Substitutions in a nanobody against a YkgJ family cysteine cluster protein

The target was a YkgJ family cysteine cluster protein from Bacillota, or possibly one domain of it: MNNKEIFEKAYKYMDVTLTESNCGLLCNYHCCRAVDENGCALGIYFLPFEYNEIQKNEKLIDENSIEIHTRKVYDLPVGINKMFFGNCKDNTNCIRSLRPIQCRTFPFAPHIENGKLYLIIEKEQEHDCPLIEKKELWNPDFEKSILKGWKELLRIKEIRILIEYDSFVRSNENNILYKYAQSEELKGIYYK

The starting binder was this nanobody, numbered sequentially along its chain: QVQLVESGGGSVQAGGSLRLSCAASGNISSINVMGWFRQGPGKEREGVASILTKSGKTYYTDSVKGRFTISQDNAKNTIYLQMNSLKPEDTAMYFCAGYNYPPLSRPSPPPEVYWGRGTQVTVSS

Folding the sequences together gives this model.
Amino acid sequence: MNNKEIFEKAYKYMDVTLTESNCGLLCNYHCCRAVDENGCALGIYFLPFEYNEIQKNEKLIDENSIEIHTRKVYDLPVGINKMFFGNCKDNTNCIRSLRPIQCRTFPFAPHIENGKLYLIIEKEQEHDCPLIEKKELWNPDFEKSILKGWKELLRIKEIRILIEYDSFVRSNENNILYKYAQSEELKGIYYK
Amino acid sequence: QVQLVESGGGSVQAGGSLRLSCAASGNISSINVMGWFRQGPGKEREGVASILTKSGKTYYTDSVKGRFTISQDNAKNTIYLQMNSLKPEDTAMYFCAGYNYPPLSRPSPPPEVYWGRGTQVTVSS
């Protein structure tokens, strides 16, 4: 499968929502509107290939905010030459089918530890997601479906390298609040 | 303002050793990763080794693993790169960098990277 086919499959698995409603309606889009101490909007990274090869979310992402971060300036793992960073254009009427992977899975992160994949929630949050403490509202199929999406994405070497490095940093900063699902072993999927 | 000053570069024959130092000063409280990058003749700059300053955990690119060791002295706000078993392909300008690791799972400010001026390492065969 090529990268486009892998992303299409992952987006399908990750079209599930944590609750019945648009989660932005619960918090008045707080994570989408998050700002730093100077009032400047926070941004997100797209996964390798996501922005420049798979989908340009011009209706969601402010194209004038796009930064290209390269290994010449940023500590990107070996095998990743560049990543795209950008801000939301209009965060009050999000078109769910166009959301980047990070927005589909928030507040969860993929975490690889001892060759197994987990969904985790980090301690460091720019916003208190109300769903973190309301597990009774969670779609019971969400974590399994999100994990299937991540297993597809992890077939891409650059994405695997990035998530492994991110997991390494997260563990060493003691930045895991909750650890939820675990997947079967990831052996073999590293190498396509 | 963050200022990084490298030292310890020089010329050495293949198989030799060098130790690089990088002293950090200024508003360094927000920096949680420090590391070494290198740029060889006609090549792109690449990461070599990094250290998470709070935990002391380290990361190495495959080509230097087992030969190079990154370490830190938090009392002096200094990191080191011990380079053993040097090869001609290790010839490069070596740069110290400091930054805040950008999260991939939540919104963040754009990452800012602070750089030293670099120190030359030349390994002859």

Every structure and every change in binding described here was predicted, and none was measured.

We began with P102K + P107Y in the binder's CDR3, which the modeled complex suggested would tighten binding. Pro102 had rested on the target's Tyr45, whereas Lys102 made a backbone hydrogen bond to the target's Asp75. Tyr107 kept the proline's contact with target Leu42 but exchanged Ile44 and Phe106 for Phe85. The whole pose shifted, so neither substitution could take the credit alone. This design became the current lead.

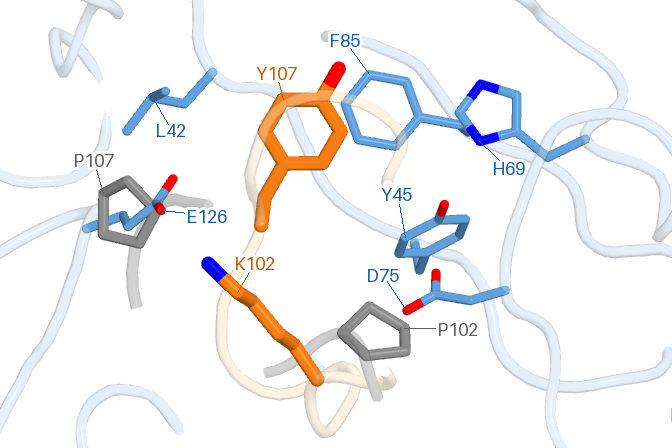
P102K + P107Y near target Leu42, Asp75 and Phe85, with old side chains gray, new ones orange and target residues blue. Only one of the repeated predictions is pictured each time, with dashes for its possible hydrogen bonds; some don't hold up in repeat predictions, and the text doesn't count them.

With Y59K + S105H, the binder was expected to bind less tightly than the current lead. Tyr59, in CDR2, had lain against the target's Val78, Tyr165 and Phe168, and lysine lost Val78. His105, in CDR3, packed on target Ala109 and Glu122 but lacked the serine's hydrogen bond to Glu122. Either loss could have mattered, and we dropped the pair.

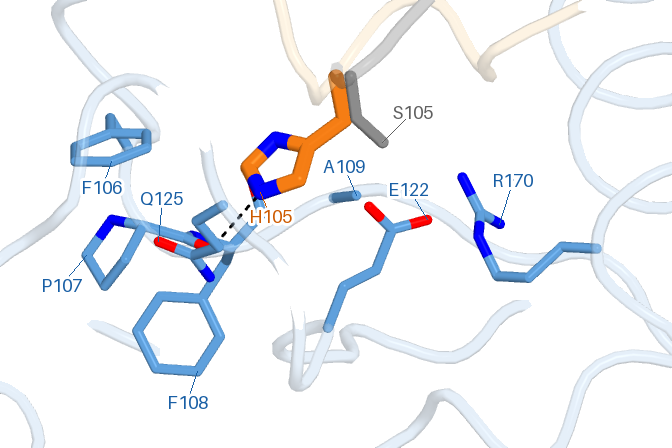
S105H beside target Ala109 and Glu122.

The next step, S105G alone, was predicted to be highly detrimental and was discarded. No reliable pose emerged, leaving no new contacts to inspect. Glycine removed the hydroxyl that had bonded to target Glu122 and allowed the backbone more freedom, and either effect could have unsettled the loop.

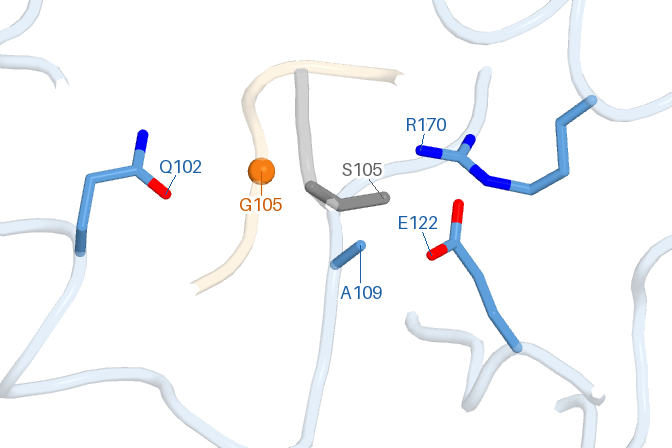
S105G near target Ala109 and Glu122.

If Y107P + P110G were made in CDR3, the prediction went, the binder would bind far worse. Tyr107 had touched the target's Leu42 and Phe85, and the binder's Pro110 had touched target Tyr74. The variant could not be placed with confidence, so we could not separate the loss of a ring from the addition of a flexible glycine. The current lead stood.

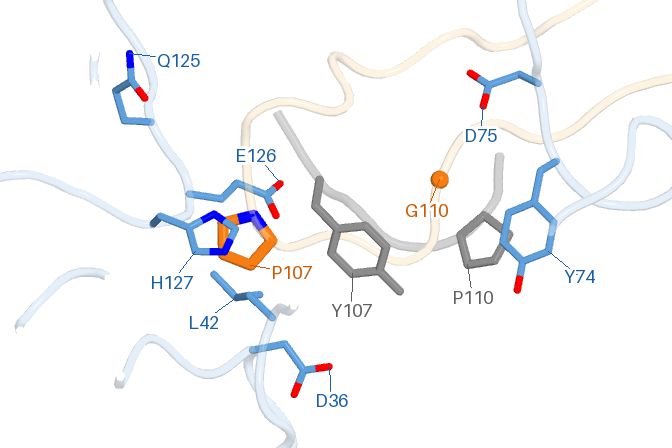
Y107P + P110G laid onto the earlier pose, near target Leu42 and Tyr74.

Modeling of Y59R suggested looser binding, and it too was set aside. Of the tyrosine's partners on the target, arginine kept Phe168 but lost Val78 and Tyr165. The binder's Ser50 also lost its hydrogen bond to Tyr165. A flat aromatic ring probably suited this largely hydrophobic patch better than a long, charged chain.

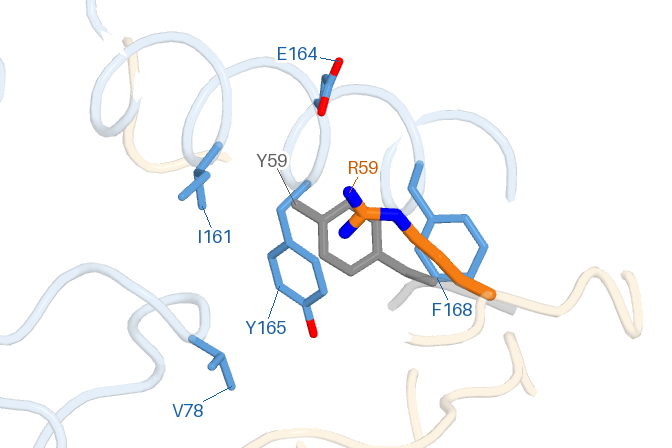
Y59R with target Val78, Tyr165 and Phe168.

With P111T, in CDR3, the binder was expected to hold the target more tightly. Proline had only packed against target Asp75, while threonine hydrogen-bonded to it through both backbone and side chain. Proline has neither a backbone NH nor a hydroxyl to offer, which plausibly explained the gain. The binder's Lys102 also formed a salt bridge with target Glu126, and this variant became the current lead.

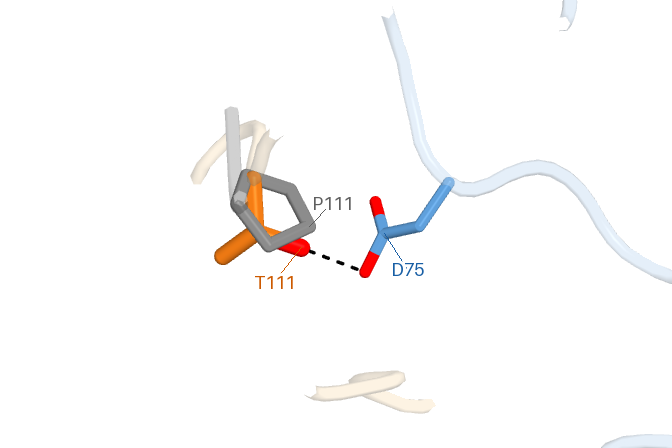
P111T beside target Asp75.

For binding, the CDR3 pair Y101M + S108E was computed to be severely detrimental, and we left it behind. Tyr101 had packed against the target's Pro77, Tyr165, Asp166 and Val169 and hydrogen-bonded to Asp166, a bond methionine could not reproduce. Ser108 had just grazed target Glu126, where another acid might be repelled. Without a dependable pose, both explanations remained guesses.

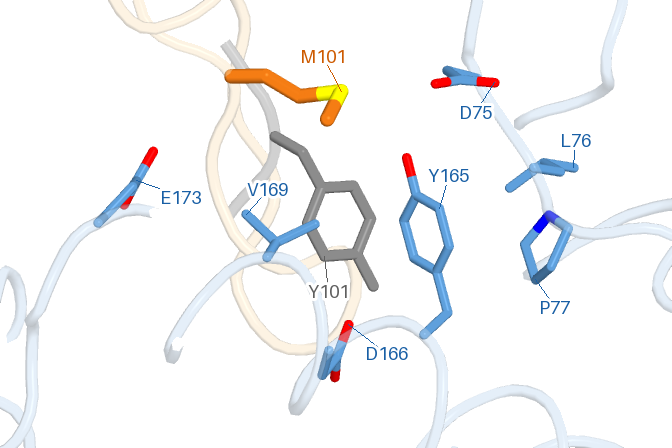
Y101M among target Pro77, Tyr165, Asp166 and Val169.

Given Y59D + S105T, the binder was predicted to bind much worse, so the current lead stayed. Asp59 made no lasting contact with the patch that tyrosine had covered. In this pose Ser105 had hydrogen-bonded to target Asp166, and threonine preserved that bonding while losing contact with the target's Pro110. Stripping the ring from position 59 looked the likelier cause, though the pair could not prove it.

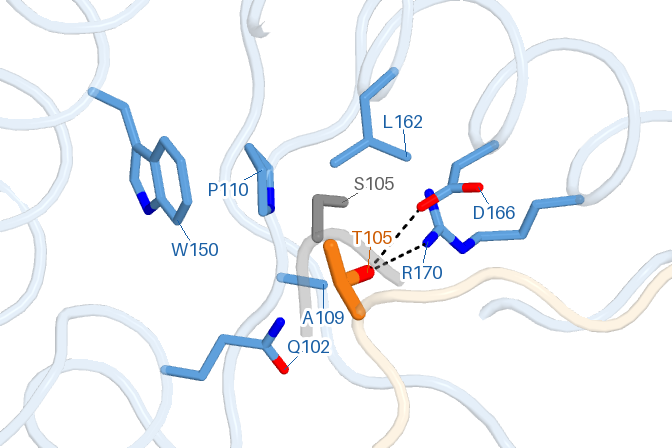
S105T near target Pro110 and Asp166.

The model suggested that S30I, in CDR1, left binding essentially unchanged. Neither serine nor isoleucine touched the target consistently, so the added hydrophobic bulk apparently had nothing to lean on. We kept the serine.

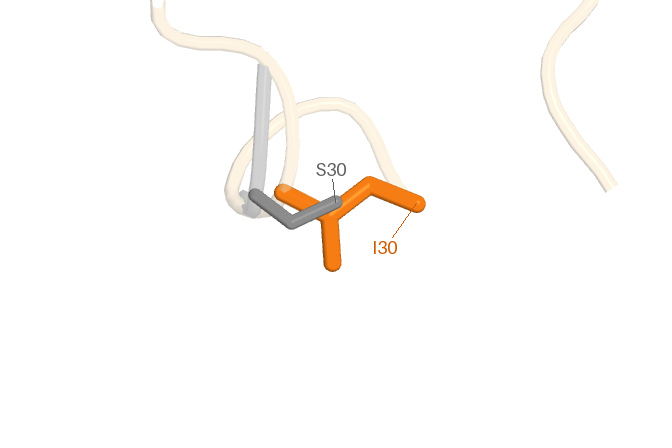
S30I, with no target residue close enough to be drawn.

With P110S, in CDR3, the binder was expected to bind far more tightly. Proline had packed on the target's His69, Tyr74 and Phe85, and serine traded that for a backbone-to-backbone hydrogen bond with target Asp75. The binder's Lys102 regained its own backbone bond to Asp75, though it lost the bridge to target Glu126. Removing the proline ring probably let the loop settle along this stretch of the target. We carried Ser110 forward in the current lead.

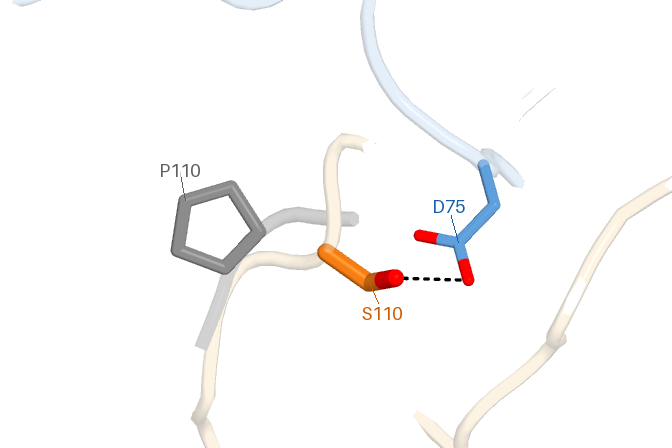
P110S beside target Asp75.

L52W, in CDR2, was predicted to be strongly detrimental and was not kept. Leucine had fitted against the target's Phe168, Val169 and Asn172. Tryptophan exchanged Asn172 for Tyr165, while the binder's neighboring Ser50 lost its packing on Tyr165 and Phe168. The larger ring may have crowded the loop away from its seat on this helix.

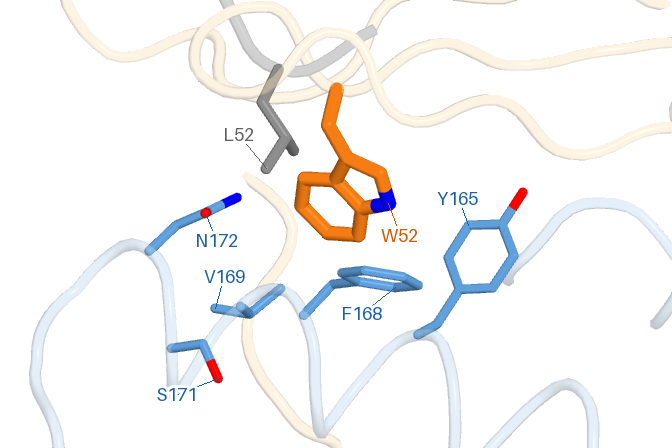
L52W against target Tyr165, Phe168, Val169 and Asn172.

If N100K were made in CDR3, the binder would be expected to bind much worse. Asparagine and lysine alike only brushed target Asp75, so the new charge found no salt bridge there. Elsewhere, the binder's Arg106 lost a bridge to target Glu173 while its Lys102 gained one to Glu126. These contacts did not readily explain so large a drop. Asn100 stayed.

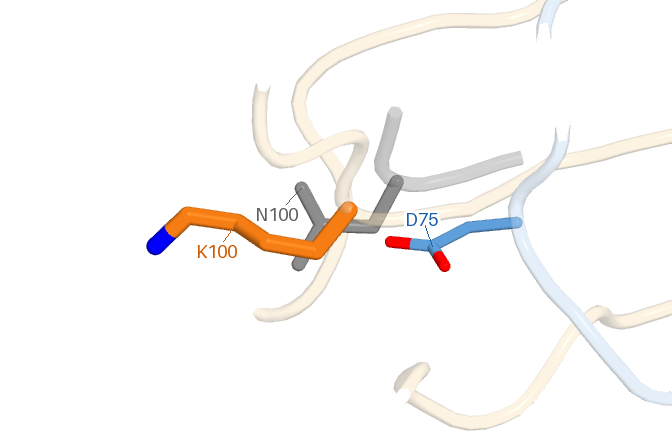
N100K near target Asp75.

The modeled complex indicated that K54Y, in CDR2, loosened binding greatly, and we rejected it. Tyrosine packed on target Asn172, which lysine had scarcely reached, but the binder's Ser50 again lost its packing on Tyr165 and Phe168. A local gain may have come at the cost of the loop's wider fit.

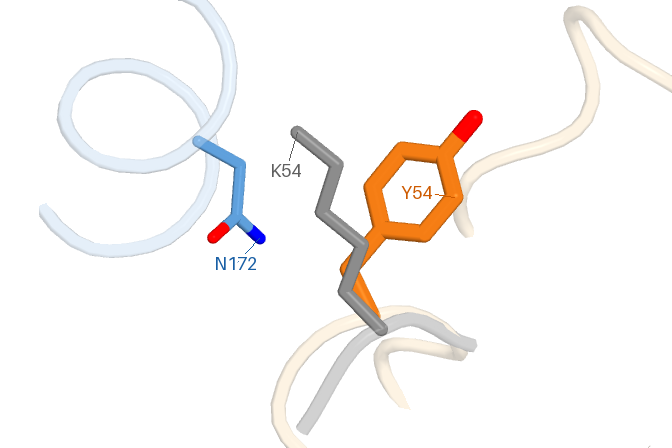
K54Y beside target Asn172.

With I31L + L104K, tighter binding was predicted. Position 31, in CDR1, had no stable target contact with either residue. In CDR3, Lys104 kept leucine's packing on the target's Tyr45, Met83 and Leu162, gave up Pro77, and added a salt bridge and a hydrogen bond to Asp75. Lysine's hydrocarbon stem could stand in for leucine while its charged tip reached the acid. That made it the likelier contributor, although it was never tested alone. Both substitutions entered the current lead.

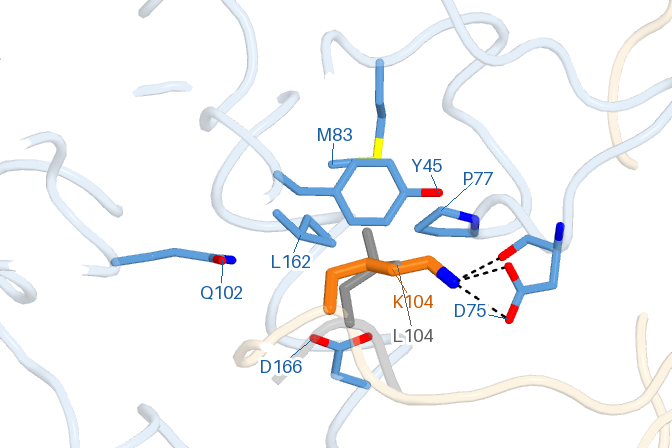
L104K among target Tyr45, Asp75, Met83 and Leu162.

V33Y + S105W was computed to be very detrimental, and the current lead remained. Val33, in CDR1, had touched target Val169, and Ser105 had hydrogen-bonded to target Glu122. No trustworthy pose was found. Large rings may have overfilled the space at either position.

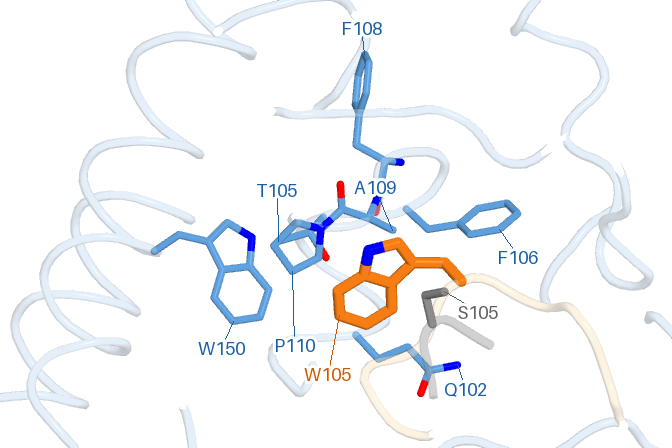
S105W near target Gln102, Phe106 and Ala109.

With K57N in CDR2, the binder was predicted to bind about equally well. Lysine had skimmed the target's Phe168 and Ser171, and asparagine formed a hydrogen bond to Ser171. Such a bond at the rim may merely have replaced one to water. We kept the lysine.

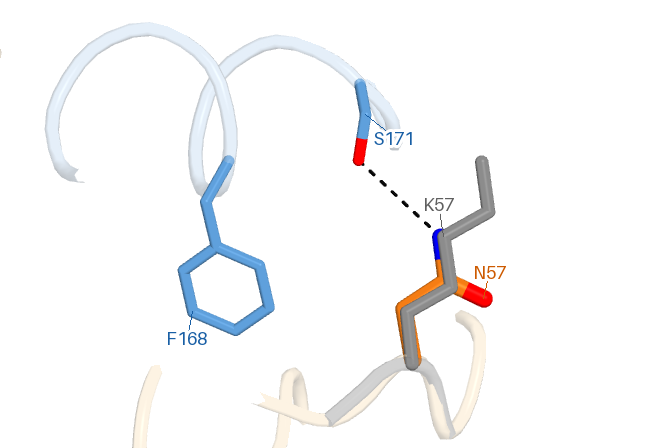
K57N near target Phe168 and Ser171.

The best design overall carried I31L + P102K + L104K + P107Y + P110S + P111T. It had a confidently modeled interface and was predicted to bind far better than the starting nanobody: QVQLVESGGGSVQAGGSLRLSCAASGNISSLNVMGWFRQGPGKEREGVASILTKSGKTYYTDSVKGRFTISQDNAKNTIYLQMNSLKPEDTAMYFCAGYNYKPKSRYSPSTEVYWGRGTQVTVSS

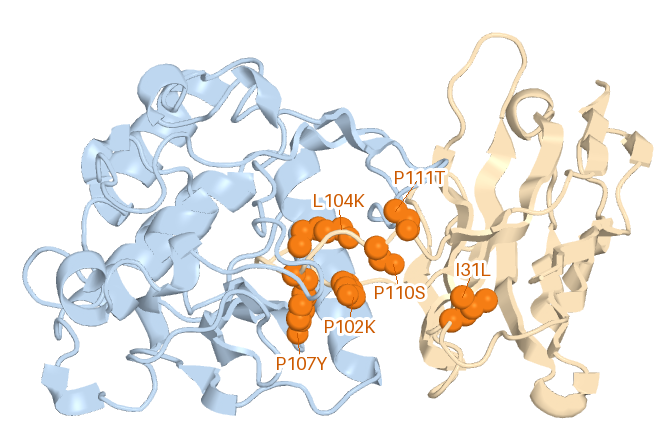
The whole final complex, with the target pale blue, the binder pale orange and side chains that differ from the start as orange spheres.

So what did this target want? The predictions favored a CDR3 able to hydrogen-bond with the target's Asp75, as the binder's Lys102, Lys104 and Ser110 did in the final model. Small hydroxyl-bearing residues beat proline at binder positions 110 and 111, although Thr111 ended up packing on target Val73 and Tyr74. Position 104 appeared to suit a hydrophobic stem with a positive tip. The binder's Tyr107, introduced only as part of a pair, finished against target Glu122 and Glu124.

Along the target helix bearing Tyr165, Phe168 and Val169, the predictions favored keeping the binder's aromatic Tyr59 and moderately sized Leu52. The binder's Tyr101 and Ser105 also looked worth preserving: the former combined broad packing with a bond to target Asp166, and every variant that replaced the latter fared worse. The models argued against charge at binder position 59, glycine at 105, lysine at 100, and the bulky rings tried at 52 and 54, while the substitutions at 30 and 57 made little predicted difference.